User: I have two sequences to work from. The target is an Mth938-like domain-containing protein from Hyphomicrobiales, possibly just one domain of it: MSHRGSILALPSGIRAITLDNITDIDAALIDLALAEPAGLDILIIGSGAQLTPISLTHKNKLKAAGVGCETMATGAAVRTYNLLTDEGRRAGALLIAVA
The starting template is a 94-residue minibinder: MEIFLEFARLANEAVEKGGDRSEEFLEEVFKLLKKYGIDEEAGRRAIREFADEKDLNKLFEKLFDFIVDELKKMGVPFRSLNKKYPNYIPENFQ

The predicted pose of the binder on its target:
Amino acid sequence: MSHRGSILALPSGIRAITLDNITDIDAALIDLALAEPAGLDILIIGSGAQLTPISLTHKNKLKAAGVGCETMATGAAVRTYNLLTDEGRRAGALLIAVA
Amino acid sequence: MEIFLEFARLANEAVEKGGDRSEEFLEEVFKLLKKYGIDEEAGRRAIREFADEKDLNKLFEKLFDFIVDELKKMGVPFRSLNKKYPNYIPENFQ
Repeated sequence: MSHRGSILALPSGIRAITLDNITDIDAALIDLALAEPAGLDILIIGSGAQLTPISLTHKNKLKAAGVGCETMATGAAVRTYNLLTDEGRRAGALLIAVA
Repeated sequence: MEIFLEFARLANEAVEKGGDRSEEFLEEVFKLLKKYGIDEEAGRRAIREFADEKDLNKLFEKLFDFIVDELKKMGVPFRSLNKKYPNYIPENFQ
């Protein structure tokens, strides 16, 4: 069964992911973002239709690696990610699709 | 675009405190608006207009749009969010 819409956008490229829910983010997905060859300055989390924080474990993992993290509803996250990319930041976005 | 990151932090703090603390959130948002030079009277008017919105996600979206509009009035250049950049995501993403 195909999953619609959720994506992980990184400086190295945009890819589809199979997450329906922010609570399904696992350490492997965070590790993938942290493996960016040229580095990552900030990861924007789009949590779906409603603002839902990510787990403290994931927040701390990103912080320990020096990557900023901010969570928003997905619509705002897309707009913020595009603004950061336009400014030349090495930004990523983990966007949970809105049905 | 630090204002939007700081705004997101305030919204997350409000959600973590239980979501019924919109007045606290609005006070902090007003301080943020002043920090970035947004017109104080416009900010006060927006805060009054949105004060009875109990859904923090809806309040967040209203204030996000307000901040964008005010920065545009101040002459801050916004490139089209529909412009194609490496890794650009269309605003109608689903």
Where does the binder sit?

Expert: On a surface built from three parts of the target: the helical stretch from Thr74 to Glu87, the neighbouring strand residues Glu70 to Met72, and a greasy patch around Ile7, Val78 and Leu95. The binder's helix 1 brings Leu5 to the target's Ile42, Glu70 and Leu84, while its Arg9 forms a salt bridge with Glu70. Helix 4 brings Phe60 and Phe64 to the target's Ala76, and both Glu61 and Asp65 pair with Arg79. The binder's C-terminal loop lays Ile89 and Phe93 over the greasy patch. All of this is modelled: structures and binding effects alike are computed, and nothing here has been measured in the laboratory.

User: Would the Leu81→Ala, Ile89→Leu, Phe93→Tyr variant hurt the binder's grip on the target?

Expert: No, binding is predicted to hold about steady, so the template stays as it was. All three residues are in the C-terminal loop. Leu81 only grazes the target's Asn82, and Ala81 loses even that. Leu89 keeps Ile7, Val78, Tyr81 and the backbone hydrogen bond to Asn82, but gives up Leu95. Phe93 touches Gly5, Ile7, Thr74, Val78, Leu95 and Ala97; Tyr93 keeps only Ile7 and Val78 and adds a side-chain hydrogen bond to the backbone of Gly5. The new polar contact may offset some of the lost greasy ones, though the three substitutions can't be separated.

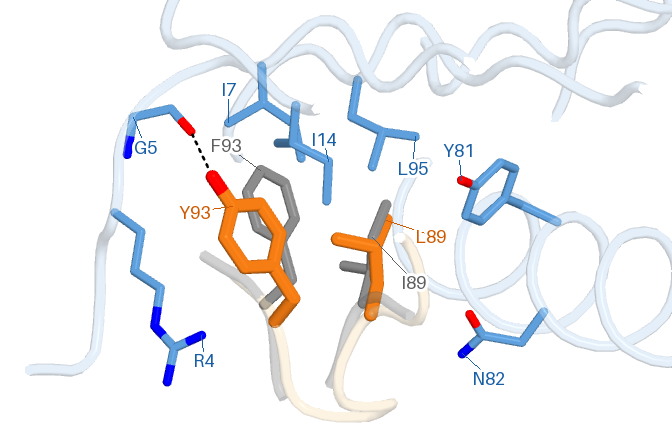
Ile89→Leu and Phe93→Tyr near the target's Ile7, Tyr81, Asn82 and Leu95, with the old side chains in gray, the new ones in orange and the target's residues in blue. Each close-up shows one of several predicted models, with close polar atoms joined by dashes; only those that persist from model to model count as bonds in the text.

User: Before I put Leu5→Asp on the order sheet, tell me: does it hurt binding to the target?

Expert: Yes, binding is predicted to suffer badly, and the template is unchanged. Leu5, on helix 1, nestles against the target's Ile42, Glu70 and Leu84. With Asp5 the model no longer settles on a reliable arrangement, so no new contacts can be read. The likely reason is charge: Asp puts a negative group among greasy neighbours and beside the equally negative Glu70.

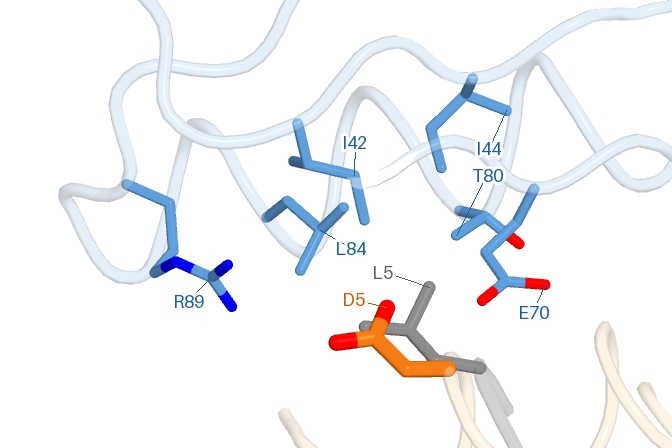
Leu5→Asp, with the target's Ile42, Ile44, Glu70 and Leu84 nearby.

User: I would be grateful to learn whether the Glu61→Tyr variant is expected to keep, gain or lose binding to the target.

Expert: It is expected to lose binding, so Glu61 stays in the template. This helix 4 residue forms a salt bridge with the target's Arg79. The variant's complex is too uncertain to show what Tyr61 does instead. Tyr carries no negative charge to pair with Arg79, which probably accounts for at least part of the loss.

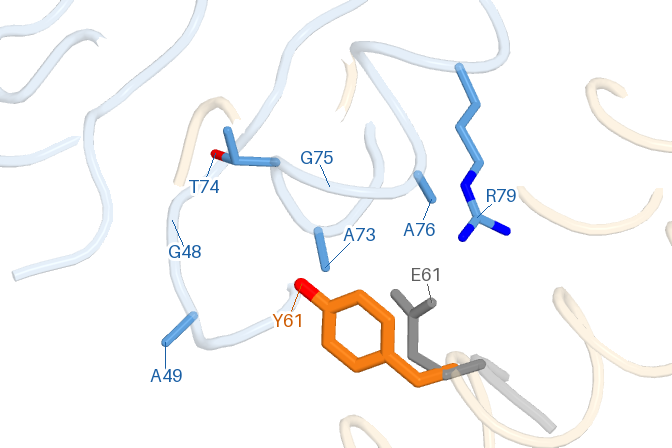
Glu61→Tyr, with the target's Ala73, Ala76 and Arg79 among the residues drawn.

User: Would the Met1→Arg variant weaken the grip?

Expert: Yes, weaker binding is predicted, and the template keeps Met1. This first residue sits in a loop, where its side chain rests against the target's Leu83 and Glu87 and its backbone hydrogen-bonds to Glu87. Arg1 could in principle have paired with Glu87, but the model gives no dependable placement for it. One plausible reason for the loss is that a charged side chain suits Leu83 less well than Met does.

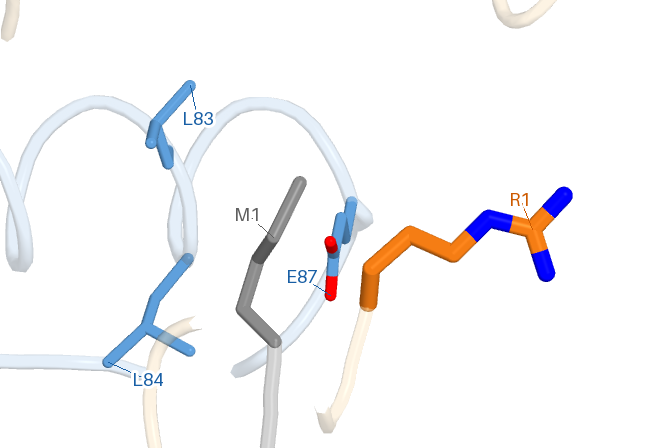
Met1→Arg beside the target's Leu83, Leu84 and Glu87.

User: Next, Asn12→Ala together with Asn87→Arg. Does that pair hurt binding to the target?

Expert: No, it is predicted to help, and both substitutions go into the template. On helix 1, Asn12 touches the target's Leu51 and Thr71 and its side chain hydrogen-bonds to the backbone of Thr71; Ala12 retains only a faint contact with Leu51. In the C-terminal loop, Asn87 reaches Leu10, Pro11, Ile14 and Tyr81, whereas Arg87 just brushes Asn82. The whole pose shifts, and Phe60 lets go of Met72 and Ala76. On contacts alone this looks like a retreat, so they don't explain the gain, nor can it be assigned to either substitution.

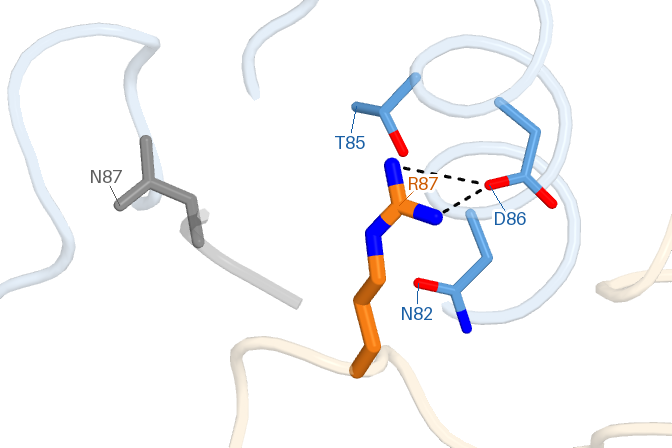
Asn87→Arg near the target's Asn82, Thr85 and Asp86, with the old binder laid onto the new pose.

User: Is the Ala8→Glu, Phe64→Met variant expected to keep, gain or lose binding?

Expert: To lose it, by a large margin; the template stands. Ala8, on helix 1, lightly meets the target's Glu70, Thr71 and Met72. Phe64, on helix 4, lies against Ala76 and Arg79. Neither new side chain is placed reliably. Glu8 would bring a negative charge close to Glu70, a likely source of trouble, but Met64 came along too and its share is unknown.

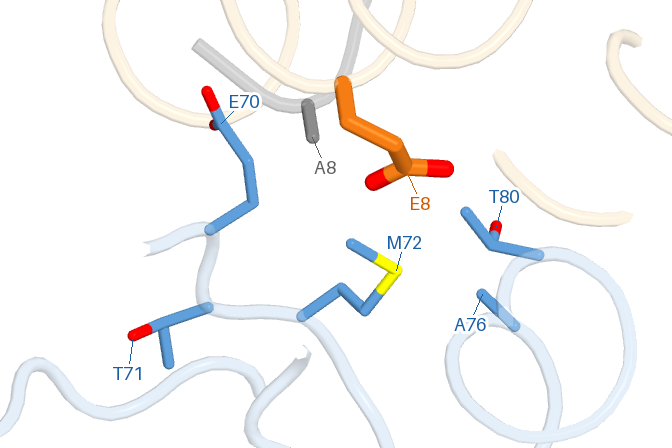
Ala8→Glu, with the target's Glu70, Thr71, Met72 and Ala76 nearby.

User: Would Arg9→His, Arg87→Asn and Asn92→Trp, made together, hurt the binder's grip on the target?

Expert: Yes, weaker binding is predicted, so none of the three is adopted. Arg9, on helix 1, lies along the target's Glu70 and forms a salt bridge with it. Arg87 merely skims Asn82, and Asn92, also in the C-terminal loop, touches nothing steadily. The variant's contacts can't be trusted. His is usually less positively charged than Arg, so a weaker pairing with Glu70 is one possible cause, but the trio leaves the blame open.

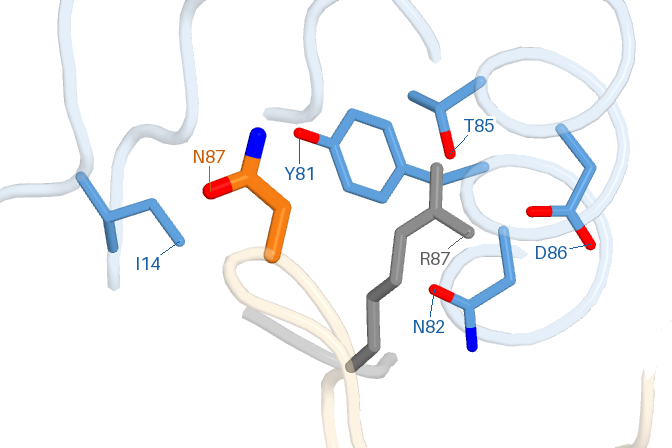
Arg87→Asn near the target's Tyr81, Asn82 and Asp86, with the variant laid onto the earlier design's pose.

User: Before I order Gln94→Tyr, tell me: does it hurt binding to the target?

Expert: Yes, binding is predicted to suffer, and Gln94 remains. This is the binder's last residue, and in the template it has no steady contact. Tyr94 does find partners, the target's Thr74 and Val98, but the pose moves. Phe64 trades Ala76 for Leu83, and Ser80 loses Asn82, while Asn57 and Arg79 gain hydrogen bonds to the backbones of Ala49 and Asp86. That tally doesn't account for the loss; it does show that added contacts need not mean better predicted binding.

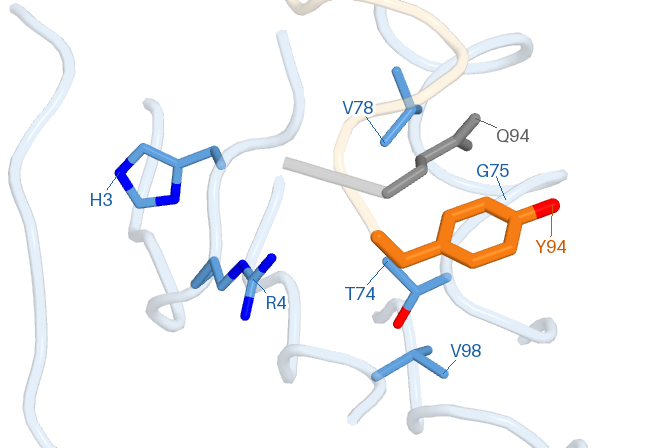
Gln94→Tyr, with the target's Thr74 and Val98 among the residues drawn.

User: I would like to know whether Phe64→Tyr should keep, gain or lose binding.

Expert: It should gain, according to the prediction, and Tyr64 joins the template. On helix 4, Phe64 rests against the target's Ala76 and Arg79. Tyr64 keeps both contacts and adds side-chain hydrogen bonds to Thr80, to its backbone and its side chain. As this is a lone substitution, the gain belongs to it, and the likely reason is that Tyr preserves the aromatic ring while adding a polar hydroxyl.

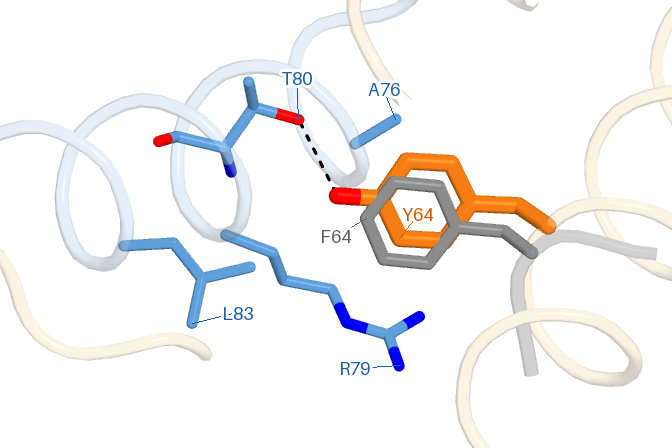
Phe64→Tyr beside the target's Ala76, Arg79, Thr80 and Leu83.

User: Would the Met1→Trp, Arg79→Tyr, Glu91→Tyr variant hurt the grip on the target?

Expert: Yes, a large loss is predicted, and the template is kept. Met1 still holds the target's Leu83 and Glu87. The binder's own Arg79, in a loop, lightly touches the target's Asp86, and its Glu91, in the C-terminal loop, lies against the target's Arg79. None of the new aromatic side chains has a dependable position. Trp is much bulkier than Met and may fit poorly at position 1, but nothing here separates the three effects.

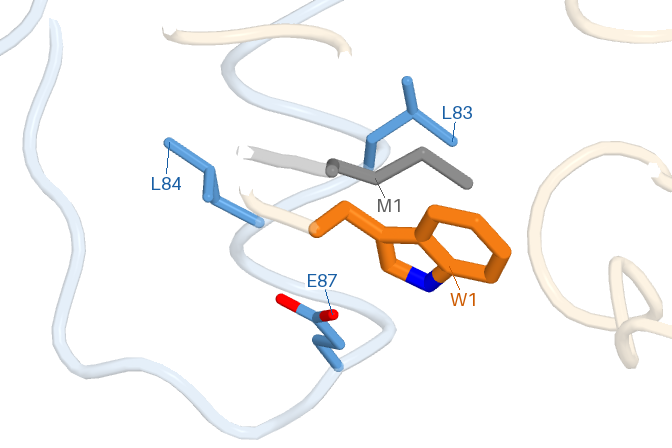
Met1→Trp beside the target's Leu83, Leu84 and Glu87.

User: And Ala8→Glu with Glu91→Arg: does that hurt binding to the target?

Expert: Yes, it is predicted to hurt severely, so the template doesn't change. Ala8 has its light contacts with the target's Glu70, Thr71 and Met72, and Glu91 touches Arg79. Once more the new contacts are unreadable. This is the second heavy predicted loss that includes Glu8, which fits the idea of repulsion from Glu70. Arg91 may contribute as well.

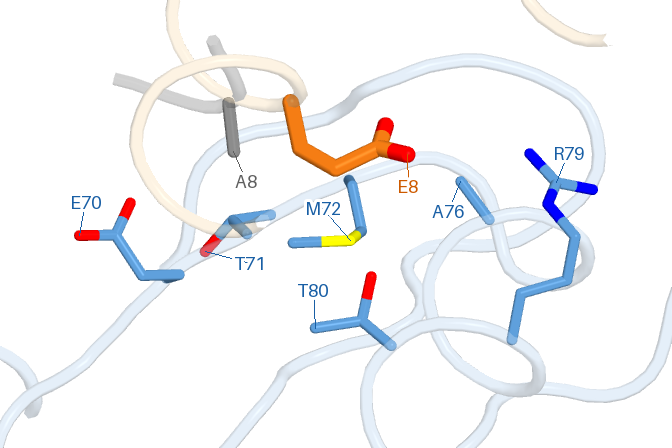
Ala8→Glu, with the target's Glu70, Thr71, Met72 and Arg79 among the residues drawn.

User: Is the Phe7→Met, Asn57→Asp, Asn92→Asp variant expected to keep, gain or lose binding?

Expert: To gain binding, by prediction, and all three substitutions enter the template. Position 7, on helix 1, and position 92, in the C-terminal loop, have no steady target contact before or after. On helix 4, Asp57 does just what Asn57 did: it touches the target's Gln50 and its side chain hydrogen-bonds to the backbone of Leu51. The changes appear nearby, where Phe60 swaps Leu51 for Ala76, and Glu61 regains its salt bridge with Arg79 and adds a hydrogen bond to the backbone of Ala76. Those contacts may help, but no single substitution can claim the credit.

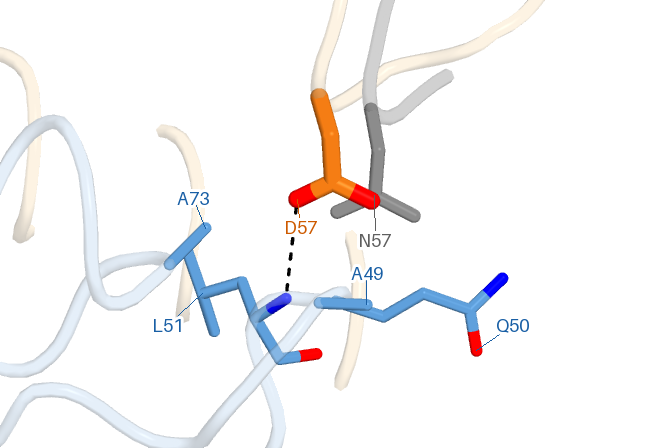
Asn57→Asp near the target's Ala49, Gln50 and Leu51.

User: Would Tyr88→Met plus Glu91→Lys hurt the binder's grip on the target?

Expert: No, it should hold about steady, and the template remains as it is. Both residues are in the C-terminal loop. Tyr88 sits against the target's Asn82, while Met88 only skims Ile14 and Asn82. Glu91 touches Arg79, and Lys91 touches nothing steadily, as might be expected of two positive charges. Hydrogen bonds from Glu61 to Ala76 and from Arg87 to Pro11 also vanish, yet the predicted binding hardly moves.

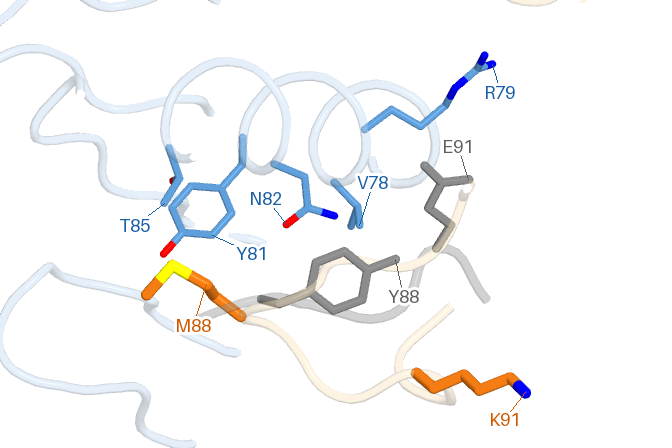
Tyr88→Met and Glu91→Lys near the target's Arg79, Asn82 and Thr85.

User: What about Tyr88→Met alone, before it goes on the order sheet: does it hurt binding?

Expert: No, it is essentially neutral in the prediction, and Tyr88 stays in the template. Met88 keeps the contact with the target's Asn82 and adds Thr85. In exchange, Tyr85 loses Thr85 and Arg87 loses its contact with Pro11's side chain. Met is large enough to cover much the same ground as Tyr here, which may be why little changes.

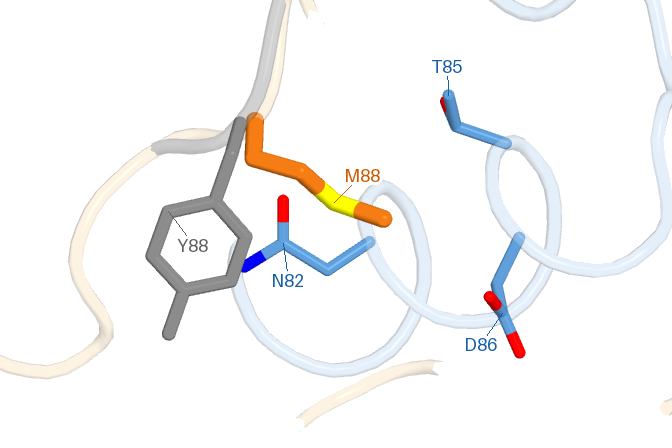
Tyr88→Met near the target's Asn82, Thr85 and Asp86.

User: Should the Met1→Tyr, Asp92→Glu variant keep, gain or lose binding?

Expert: It should lose a great deal, by prediction, so the template is untouched. Met1 has its usual hold on the target's Leu83 and Glu87; Asp92 contacts nothing. The variant's arrangement is unreliable. Asp92→Glu preserves the charge at a position away from the interface, so suspicion falls more on Tyr1, though the pair doesn't prove it.

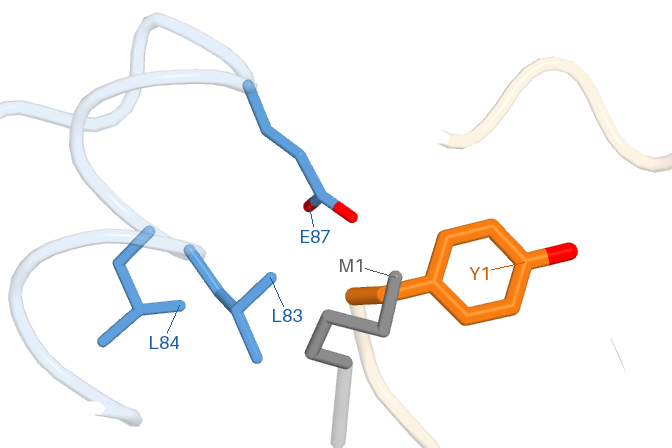
Met1→Tyr beside the target's Leu83, Leu84 and Glu87.

User: Would Val15→Ala, Tyr85→Arg and Phe93→Gln together hurt the grip?

Expert: Yes, much weaker binding is predicted, and the template is retained. On helix 1, Ala15 keeps the target's Leu51 but loses Pro53. In the C-terminal loop, Arg85 holds Thr85 and adds Gly88. Phe93 covers Arg4, Ile7, Thr74, Val78, Leu95 and Ala97, and Gln93 keeps none of them. The pose shifts too, and Arg87 exchanges its Pro11 and Tyr81 contacts for Asn82 and a salt bridge with Asp86. Putting polar Gln where an aromatic ring covered a greasy patch is the likeliest cause, though it was not tested alone.

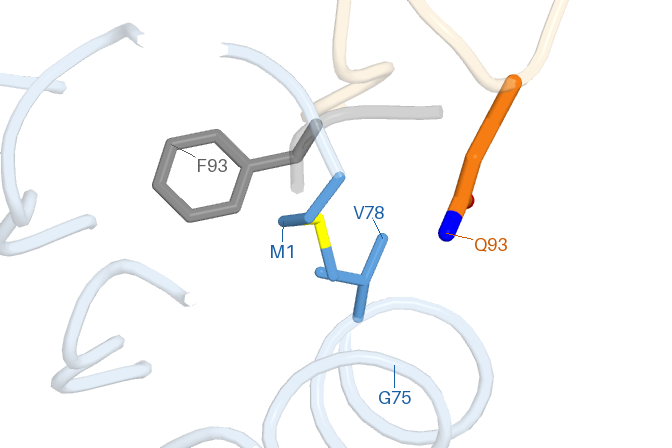
Phe93→Gln, with the target's Gly75 and Val78 among the residues drawn and the old binder laid onto the new pose.

User: And Ser22→Thr: is it expected to keep, gain or lose binding?

Expert: To keep it, about the same as the template, which therefore stands. Position 22 is on helix 2 and has no steady target contact with either side chain. A small polar residue replaces another away from the interface, so little change is unsurprising.

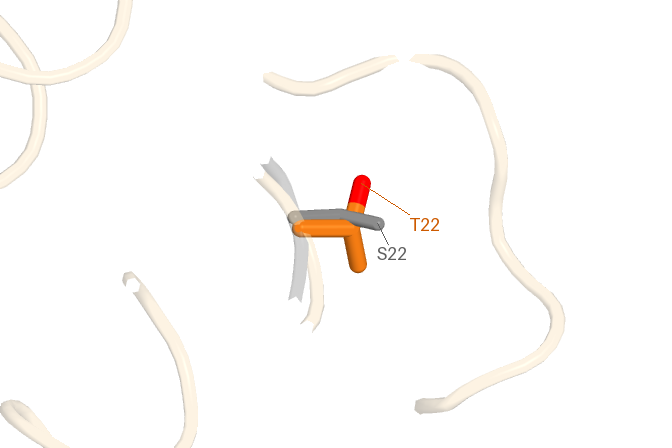
Ser22→Thr on helix 2, where no target residue is close enough to be drawn.

User: So which design comes out on top?

Expert: The template as it now stands, with Phe7→Met, Asn12→Ala, Asn57→Asp, Phe64→Tyr, Asn87→Arg and Asn92→Asp. It is predicted to bind far better than the starting design, and its modelled interface is confident. Whether it really binds is unknown.
Final design: MEIFLEMARLAAEAVEKGGDRSEEFLEEVFKLLKKYGIDEEAGRRAIREFADEKDLDKLFEKLYDFIVDELKKMGVPFRSLNKKYPRYIPEDFQ

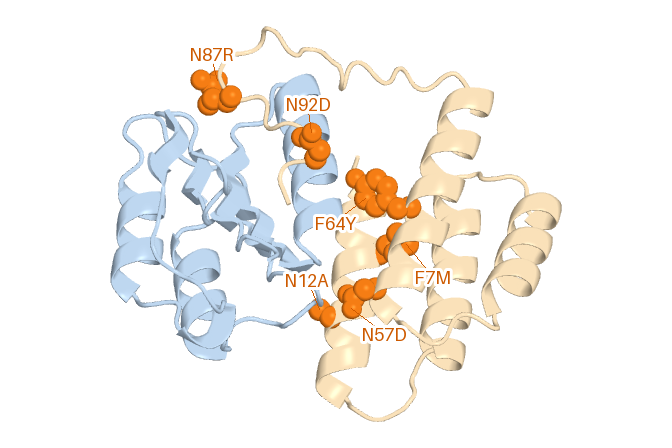
The whole final complex, with the target in pale blue, the binder in pale orange and the side chains that differ from the start as orange spheres.

User: What does this target want from a binder, then?

Expert: The predictions favor a greasy residue at position 5, against the target's Ile42 and Leu84, and argue against Asp there. At position 1 they favor Met: Arg alone weakens predicted binding, and Trp and Tyr appear only in losing combinations. Position 8 seems to want something small and uncharged, since both variants with Glu8 lose heavily, though each carried a second substitution.

Charge matters at two spots. Glu61 suits the target's Arg79, and replacing it with Tyr costs predicted binding. Arg9 suits Glu70, but His9 was tried only in company, so that lesson is softer.

Position 64 has the clearest gain: an aromatic ring with a hydroxyl, reaching Thr80. Position 93 appears to need an aromatic side chain over Ile7, Val78 and Leu95; Tyr was tolerated within a neutral trio, while Gln belonged to a losing one.

Elsewhere there is more freedom. Position 88 accepts Tyr or Met, and Ser22 can become Thr. Lys91 was tolerated alongside Met88, whereas Arg91 and Tyr91 occur only in losing combinations. Tyr94 is best avoided, despite its extra contacts. Ala12 with Arg87, and Met7 with Asp57 and Asp92, are favored as groups; which member matters in each remains open.